Nanobody variants against the bacterial transcriptional repressor MprA

Target sequence: MSERDPLPAERKVLERLGHLPLDFRAMAAVSNLFRASTAIRRHMERTVLAEDRLSWTSFVVLWVLWVWDEMESRDLAAAVGISRPTSTGVVTTLERRGLVQRRRSDEDGRMVRVSLTPAGRRLIGSLFPRFNAAEAAVAACLTPQEQEALAGMLRAMYRTVGGNGAEG

Starting nanobody (VHH) sequence: EVKLVESGGGLVQPGGSLRLSCAASGFTSTTAIMGWYRQTPGKQRDLVADITSIGRTNYGDSVKGRFTISRDNTKNTVYLQMNSLKPEDTAVYYCARFDVGFQADTVYWGQGTQVTVSS

Predicted structure:
Amino acid sequence: MSERDPLPAERKVLERLGHLPLDFRAMAAVSNLFRASTAIRRHMERTVLAEDRLSWTSFVVLWVLWVWDEMESRDLAAAVGISRPTSTGVVTTLERRGLVQRRRSDEDGRMVRVSLTPAGRRLIGSLFPRFNAAEAAVAACLTPQEQEALAGMLRAMYRTVGGNGAEG
Amino acid sequence: EVKLVESGGGLVQPGGSLRLSCAASGFTSTTAIMGWYRQTPGKQRDLVADITSIGRTNYGDSVKGRFTISRDNTKNTVYLQMNSLKPEDTAVYYCARFDVGFQADTVYWGQGTQVTVSS
């Protein structure tokens, strides 16, 4: 049985629903995108992020602050793709661990800005190479050419659904 | 309408200086990374310098120590001071703005300004 063969869940869907006038090829492509994404995220949380007691969302917050530097809290929520209440909870947890810090804007006095502490910057800086090595291990079932092709196909679908805010 | 407009390019002798400006309008967030890229015909755009909303800078290896990026948030303008210019610096220079997050592939580009360094 090849690693490329349909999964048991996919075979069951065809057995029970295959008589319906559905686009099963498109279903397989989109469903397996969701399935692989969920499995890979859980894998990374369990094997890499757990070493530093981070959830996926906490990791993404640290990563965004590492690259973009200090951010207004509302922009951080949008950047991470989470609700503002969820972002506030994550930031509070990370602040209690000494990894991020909050300050109020001097001009407005009402704007909250979030940035990495030195400890937070050290943590993400040491974590990210390990995270990337795990990415490489997950992708190793694909050739370099297949990895490039997959990235292109995923970008195409992302753009099709307006991931860039294409409705103008 | 969002827009980036570059100015300050031109012809200069080796060893000379130029200052590029990029005026941004229509953007509501101050969080973006802004920067300068350059491109020669047939090649990809290469990073020259970028700067975060709070002034943390990053430079391409070939320009470090010669170029300085700065940002005036009150004027929504980013500057590139180019000193000790070399013929290798000849390129079209583009201003860029990088919005953050899952929409990080949203990059706004200016139209570009030509810089030519020749004797």

The site centers on MprA's Trp68, the loop from Asp69 to Glu72, and the following helix, which carries Asp75 and Ala79. The starting nanobody brings CDR1 to Trp68, Met71 and Asp75, CDR2 to Asp69 and Glu70, and CDR3 to Trp68, Met71 and Ala79. Numbering is sequential along each chain and follows no antibody scheme.

All structures and effects here are computed rather than measured, with each outcome resting on how a predicted interface is rated. Each design is made from the best one so far, the baseline, and compared with it.

The first design, T30K, is predicted to be harmless but brings no gain, so the baseline stays. Thr30 in CDR1 only grazes the target's Glu72, and lysine finds no lasting partner. An opposite charge nearby does not guarantee a salt bridge, particularly for a long, flexible side chain.

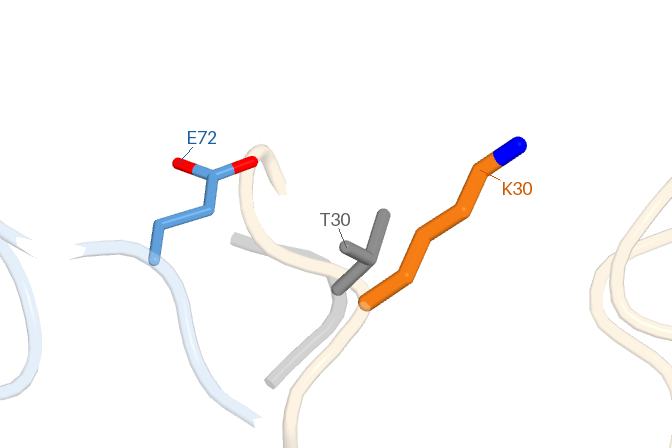
T30K beside MprA's Glu72, with the old side chain in gray, the new one in orange and the target in blue. Only one of the repeated predictions is pictured each time, with dashes for its possible hydrogen bonds; the text counts only contacts that most of the models share.

I33V is predicted to be harmful. Ile33 in CDR1 rests against the target's Trp68, and with valine the nanobody can no longer be placed reliably. Valine is just one carbon smaller, which suggests that the extra reach of isoleucine matters for meeting the indole ring.

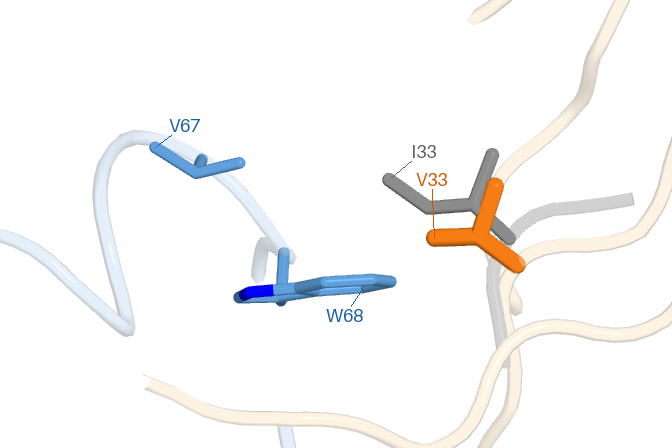
I33V with the target's Val67 and Trp68.

With F98I/F102M, computed binding goes down. Both CDR3 phenylalanines make backbone hydrogen bonds, Phe98 to MprA's Trp68 and Phe102 to the backbone of its Ala79. The variant's placement is uncertain. The rings may help position the loop for those bonds, but the two edits cannot be judged separately.

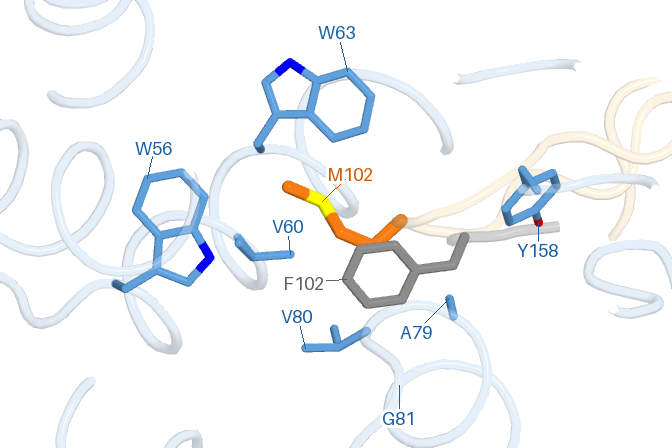
F102M laid onto the baseline pose, near the target's Trp56, Val60, Trp63 and Ala79.

I33Y/R56W is disfavored by the calculation. It replaces both the isoleucine touching the target's Trp68 and the CDR2 arginine that forms a salt bridge with its Asp69, and no dependable pose results. Arg56 also lies near a like charge, MprA's Arg121, but any relief from that repulsion is apparently outweighed.

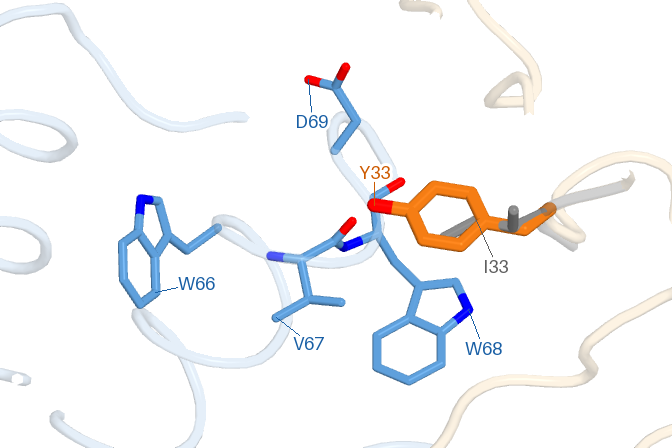
I33Y laid onto the baseline pose, with target residues Trp66 through Asp69.

T52W makes the modelled interaction weaker. Thr52 in CDR2 sits against the target's Asp69 and hydrogen bonds to it. Tryptophan lacks the hydroxyl and probably crowds this spot, although the new complex is too uncertain to show that.

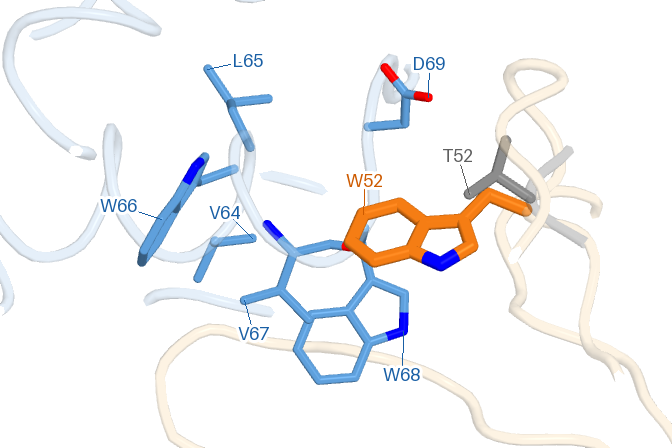
T52W laid onto the baseline pose, with target residues Val64 through Asp69.

I54F/A104V leaves computed binding about level and is not kept. In CDR2, Ile54 lies against MprA's Asp69 and Glu70, whereas phenylalanine meets its Glu70 and Arg113. In CDR3, Ala104 has no steady partner, and valine just brushes the target's Tyr158 and Gly163. The binder's Asp105 also gains a backbone hydrogen bond to Tyr158, so contacts shift without a net benefit.

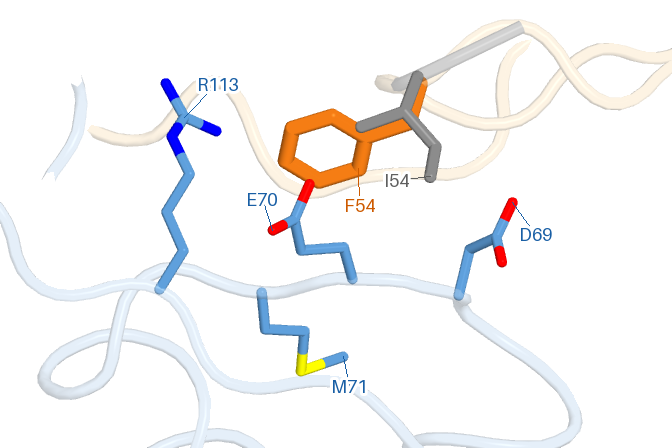
I54F among the target's Asp69, Glu70, Met71 and Arg113.

Q103M/V107S is predicted to be helpful and becomes the baseline. In CDR3, Gln103 grazes the target's Tyr158 and Gly163, and methionine grazes only Tyr158. Ser107 lightly meets MprA's Ala166, where valine had no steady contact. The binder's Asp105 gains a backbone hydrogen bond to Tyr158, while its Phe102 loses the one to Ala79. The loop seems to settle differently, though neither edit can take the credit alone.

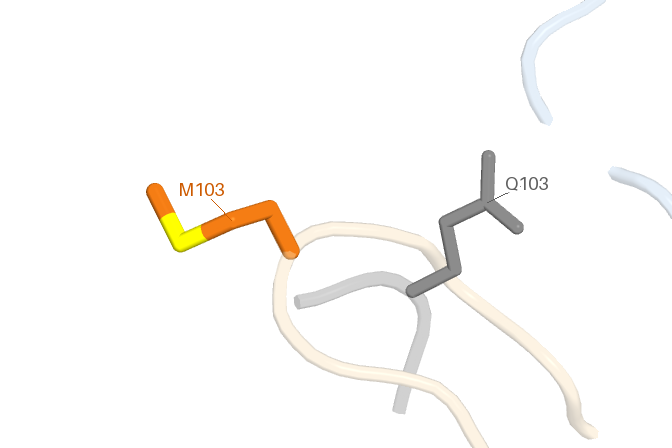
Q103M with the old binder laid onto the new pose and no target residue near enough to draw.

With T52S, the modelled interface deteriorates sharply. In this baseline Thr52 leans against the target's Asp69, and the serine variant has no trustworthy placement. Serine keeps the hydroxyl but drops the methyl group, which may fill space or orient the side chain. Since tryptophan was also disfavored, the position appears to need a close fit.

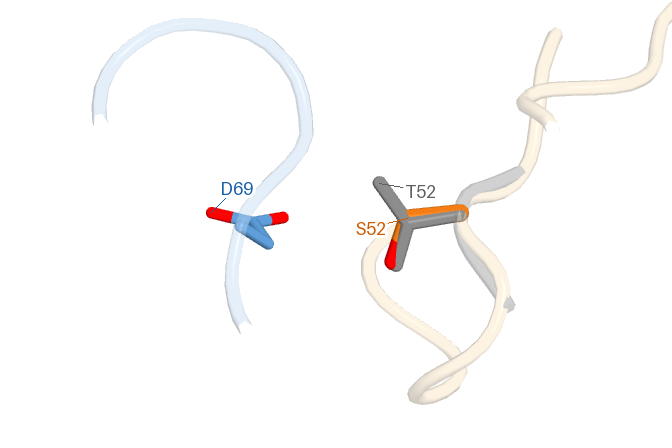
T52S laid onto the baseline pose, beside the target's Asp69.

T31Y is predicted to be very harmful. Thr31 in CDR1 nestles against MprA's Met71 and Asp75 and hydrogen bonds to the latter, while tyrosine leaves the docking unresolved. Its hydroxyl sits at the far end of a large ring, probably too far out to do the same job.

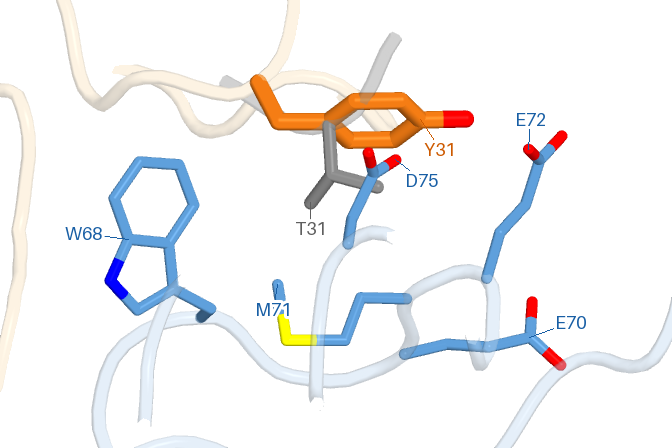
T31Y with the target's Trp68, Glu70, Met71, Glu72 and Asp75.

For S29R/D105F, the modelled interaction gets weaker. Ser29 in CDR1 hydrogen bonds to the target's Asp75, and Asp105 in CDR3 lies against its Tyr158 and bonds to it through the backbone. The variant cannot be positioned with confidence, so there is no evidence for a new salt bridge or ring stacking, and either edit could be responsible.

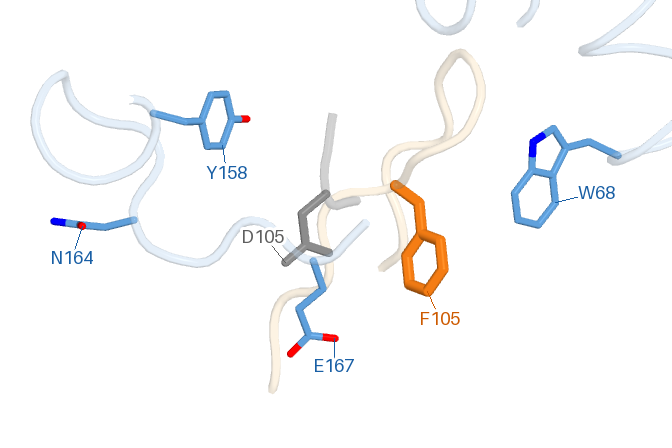
D105F with the target's Trp68, Tyr158, Asn164 and Glu167.

F102N sends computed binding down. In the baseline, the Phe102 ring sits against a hydrophobic patch made of MprA's Trp56, Val60 and Trp63. Asparagine instead makes a backbone hydrogen bond with the target's Ala79, and the bond to its Tyr158 passes from the binder's Asp105 to Met103. The added hydrogen bond seems a poor trade for covering nonpolar surface.

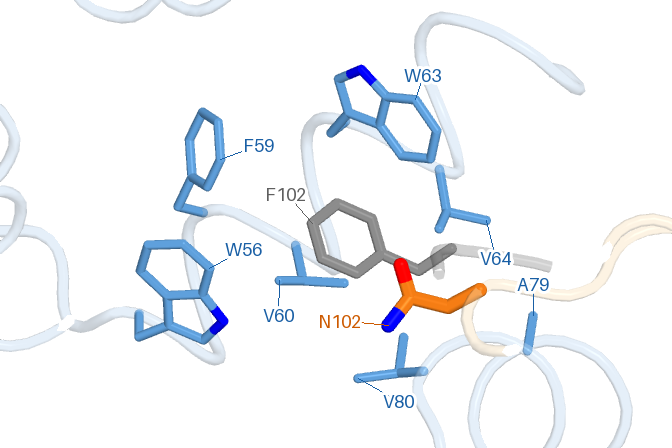
F102N near the target's Trp56, Phe59, Val60, Trp63 and Ala79.

T31S is favored by the calculation and is carried forward. Serine keeps threonine's contacts with the target's Met71 and Asp75, including the hydrogen bond, and adds a bond to the backbone of Glu72. The binder's Thr30 now bonds to MprA's Arg113, and Met103 takes over the Tyr158 bond from Asp105. Taken with the tyrosine result, this suggests that a smaller hydroxyl side chain lets CDR1 fit the target loop more closely.

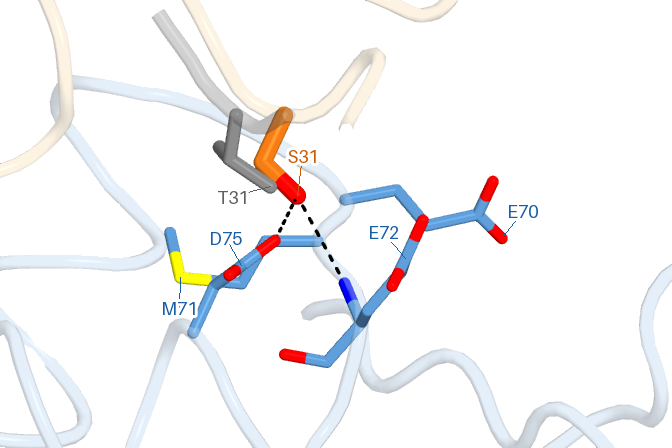
T31S with the target's Glu70, Met71, Glu72 and Asp75.

T30Y/D99I makes the modelled interaction much weaker. It removes the threonine that bonds to the target's Arg113, along with a CDR3 aspartate that only skims its Trp68, and no reliable pose emerges. The lost bond may matter, or Asp99 may support the loop's shape, but the pair does not tell us which.

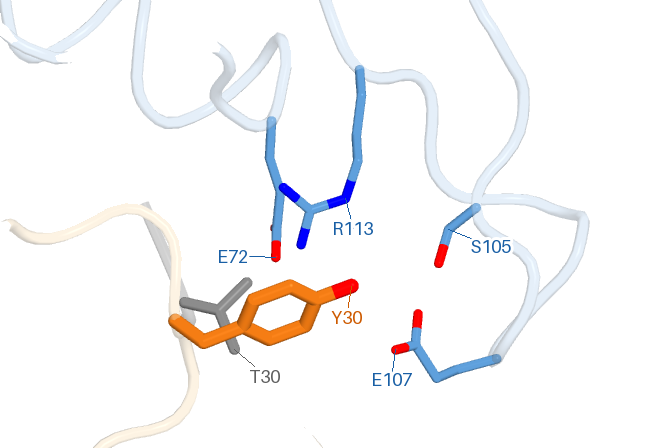
T30Y laid onto the baseline pose, with the target's Glu72, Ser105, Glu107 and Arg113.

M103N/A104S is predicted to be neutral, and the baseline is unchanged. Met103 lies along MprA's Val80 and Gly81, with backbone hydrogen bonds to its Ala79 and Tyr158. Asparagine keeps the Tyr158 bond and bonds to the backbone of Val80, perhaps offsetting the contacts it loses. Position 104 stays at the fringe, near Tyr158, as either alanine or serine.

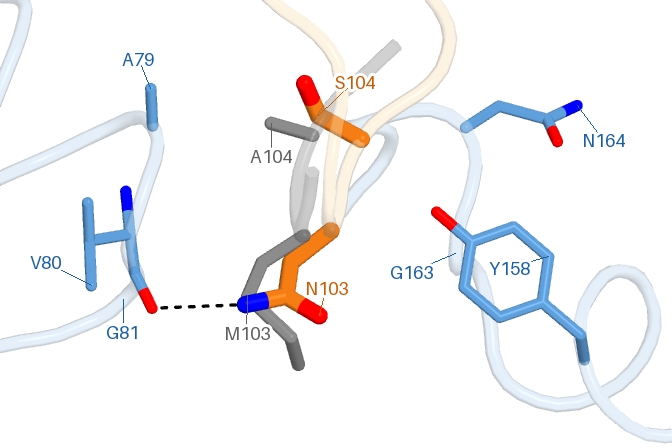
M103N/A104S with the target's Ala79, Val80, Gly81 and Tyr158.

With A104Q, the modelled interface improves greatly, and this design becomes the baseline. The residue's own contacts do not explain it: alanine brushes the target's Ala79, Tyr158 and Asn164, and glutamine brushes only the first two. Elsewhere, the binder's Val100 gains contact with MprA's Val64, and Phe102 with its Trp56 and Phe59, while Met103 gives up its backbone bonds to Ala79 and Tyr158. Glutamine may favor a CDR3 shape that seats the hydrophobic side chains better.

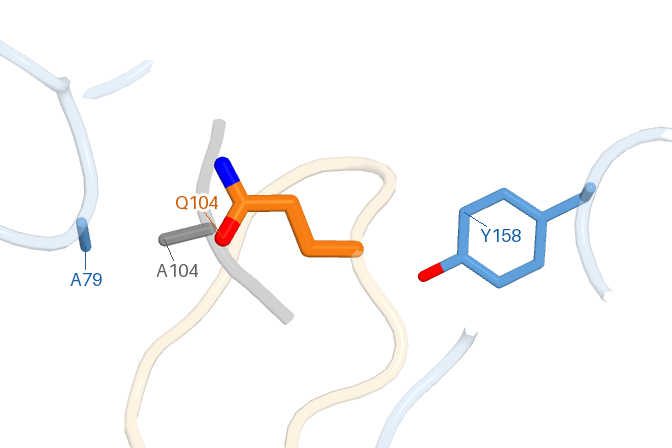
A104Q with the old binder laid onto the new pose, near the target's Ala79 and Tyr158.

S107T is strongly disfavored by the calculation. Ser107 makes only glancing contact with the target's Asn164, Gly165 and Ala166, as threonine does with Ala166 and Glu167. However, the binder's Phe102 loses contact with MprA's Phe59, and Met103 with its Trp56. One added methyl group at the edge seems able to disturb packing further along CDR3.

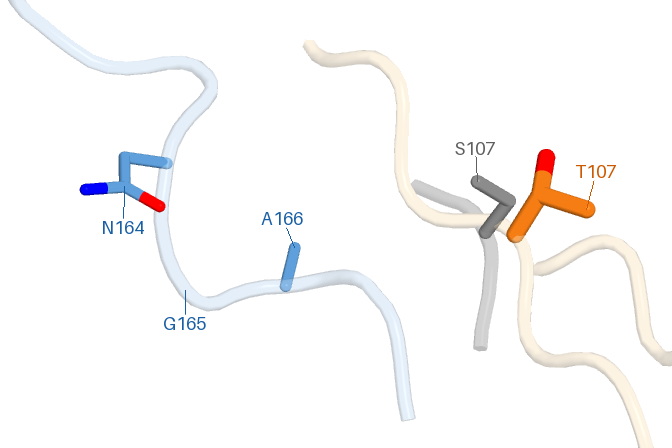
S107T beside the target's Asn164, Gly165 and Ala166.

With V100L/Q104S, computed binding goes down steeply. Val100 fits among MprA's Val64, Trp68, Met71 and Ala79, whereas leucine keeps only Trp68, adding a backbone hydrogen bond to it. Ser104 remains peripheral, as glutamine was. The binder's Phe102 and Met103 gain backbone bonds to Ala79, and Met103 meets the target's Val80, but between them they lose contacts with its Phe59, Trp63 and Trp56. Leucine may fit poorly, though losing Gln104 could explain the drop by itself.

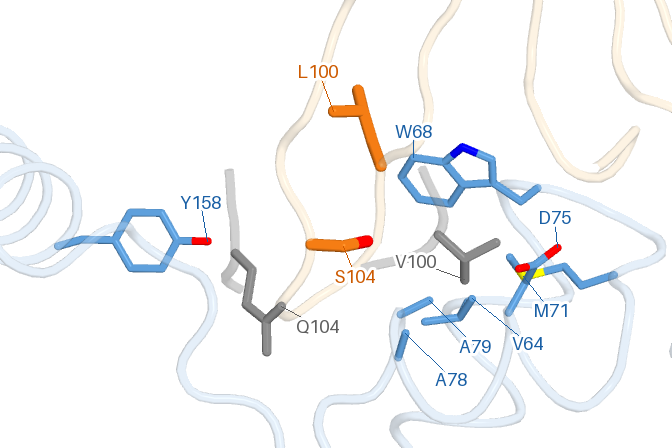
V100L/Q104S with the target's Val64, Trp68, Met71, Ala79 and Tyr158.

The best design overall is T31S/Q103M/A104Q/V107S. Its computed binding is far better than that of the start, and its interface is predicted with confidence.

Its sequence: EVKLVESGGGLVQPGGSLRLSCAASGFTSTSAIMGWYRQTPGKQRDLVADITSIGRTNYGDSVKGRFTISRDNTKNTVYLQMNSLKPEDTAVYYCARFDVGFMQDTSYWGQGTQVTVSS

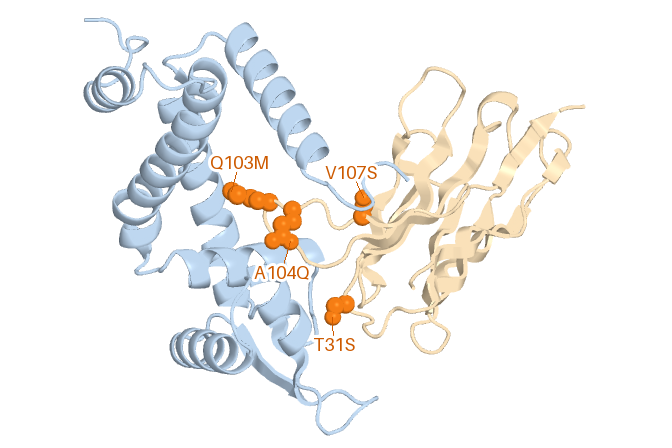
The whole final complex, with MprA in pale blue, the nanobody in pale orange and the side chains changed by T31S/Q103M/A104Q/V107S as orange spheres.

Against this target, the predictions favor hydrophobic side chains along the helix running from MprA's Trp56 to Trp68. The binder's Phe102 covers Trp56, Phe59, Val60 and Trp63, its Met103 adds to the Trp56 contact, and its Val100 and Ile33 both meet Trp68. Gln104 and Ser107 hardly contact the target but appear to support this arrangement, while the backbones of Phe98 and Asp105 bond to MprA's Trp68 and Tyr158.

Along the target's acidic stretch from Asp69 to Asp75, the predictions favor small hydrogen bond donors of just the right size. That means serines at binder positions 29 and 31 for Asp75, and threonine at 52 for Asp69, with Arg56 supplying a salt bridge beside it. They argue against large rings at 31 or 52, trimming Ile33 or Thr52, threonine at 107, and CDR3 edits that gain backbone hydrogen bonds at the expense of contact with the target's aromatic patch.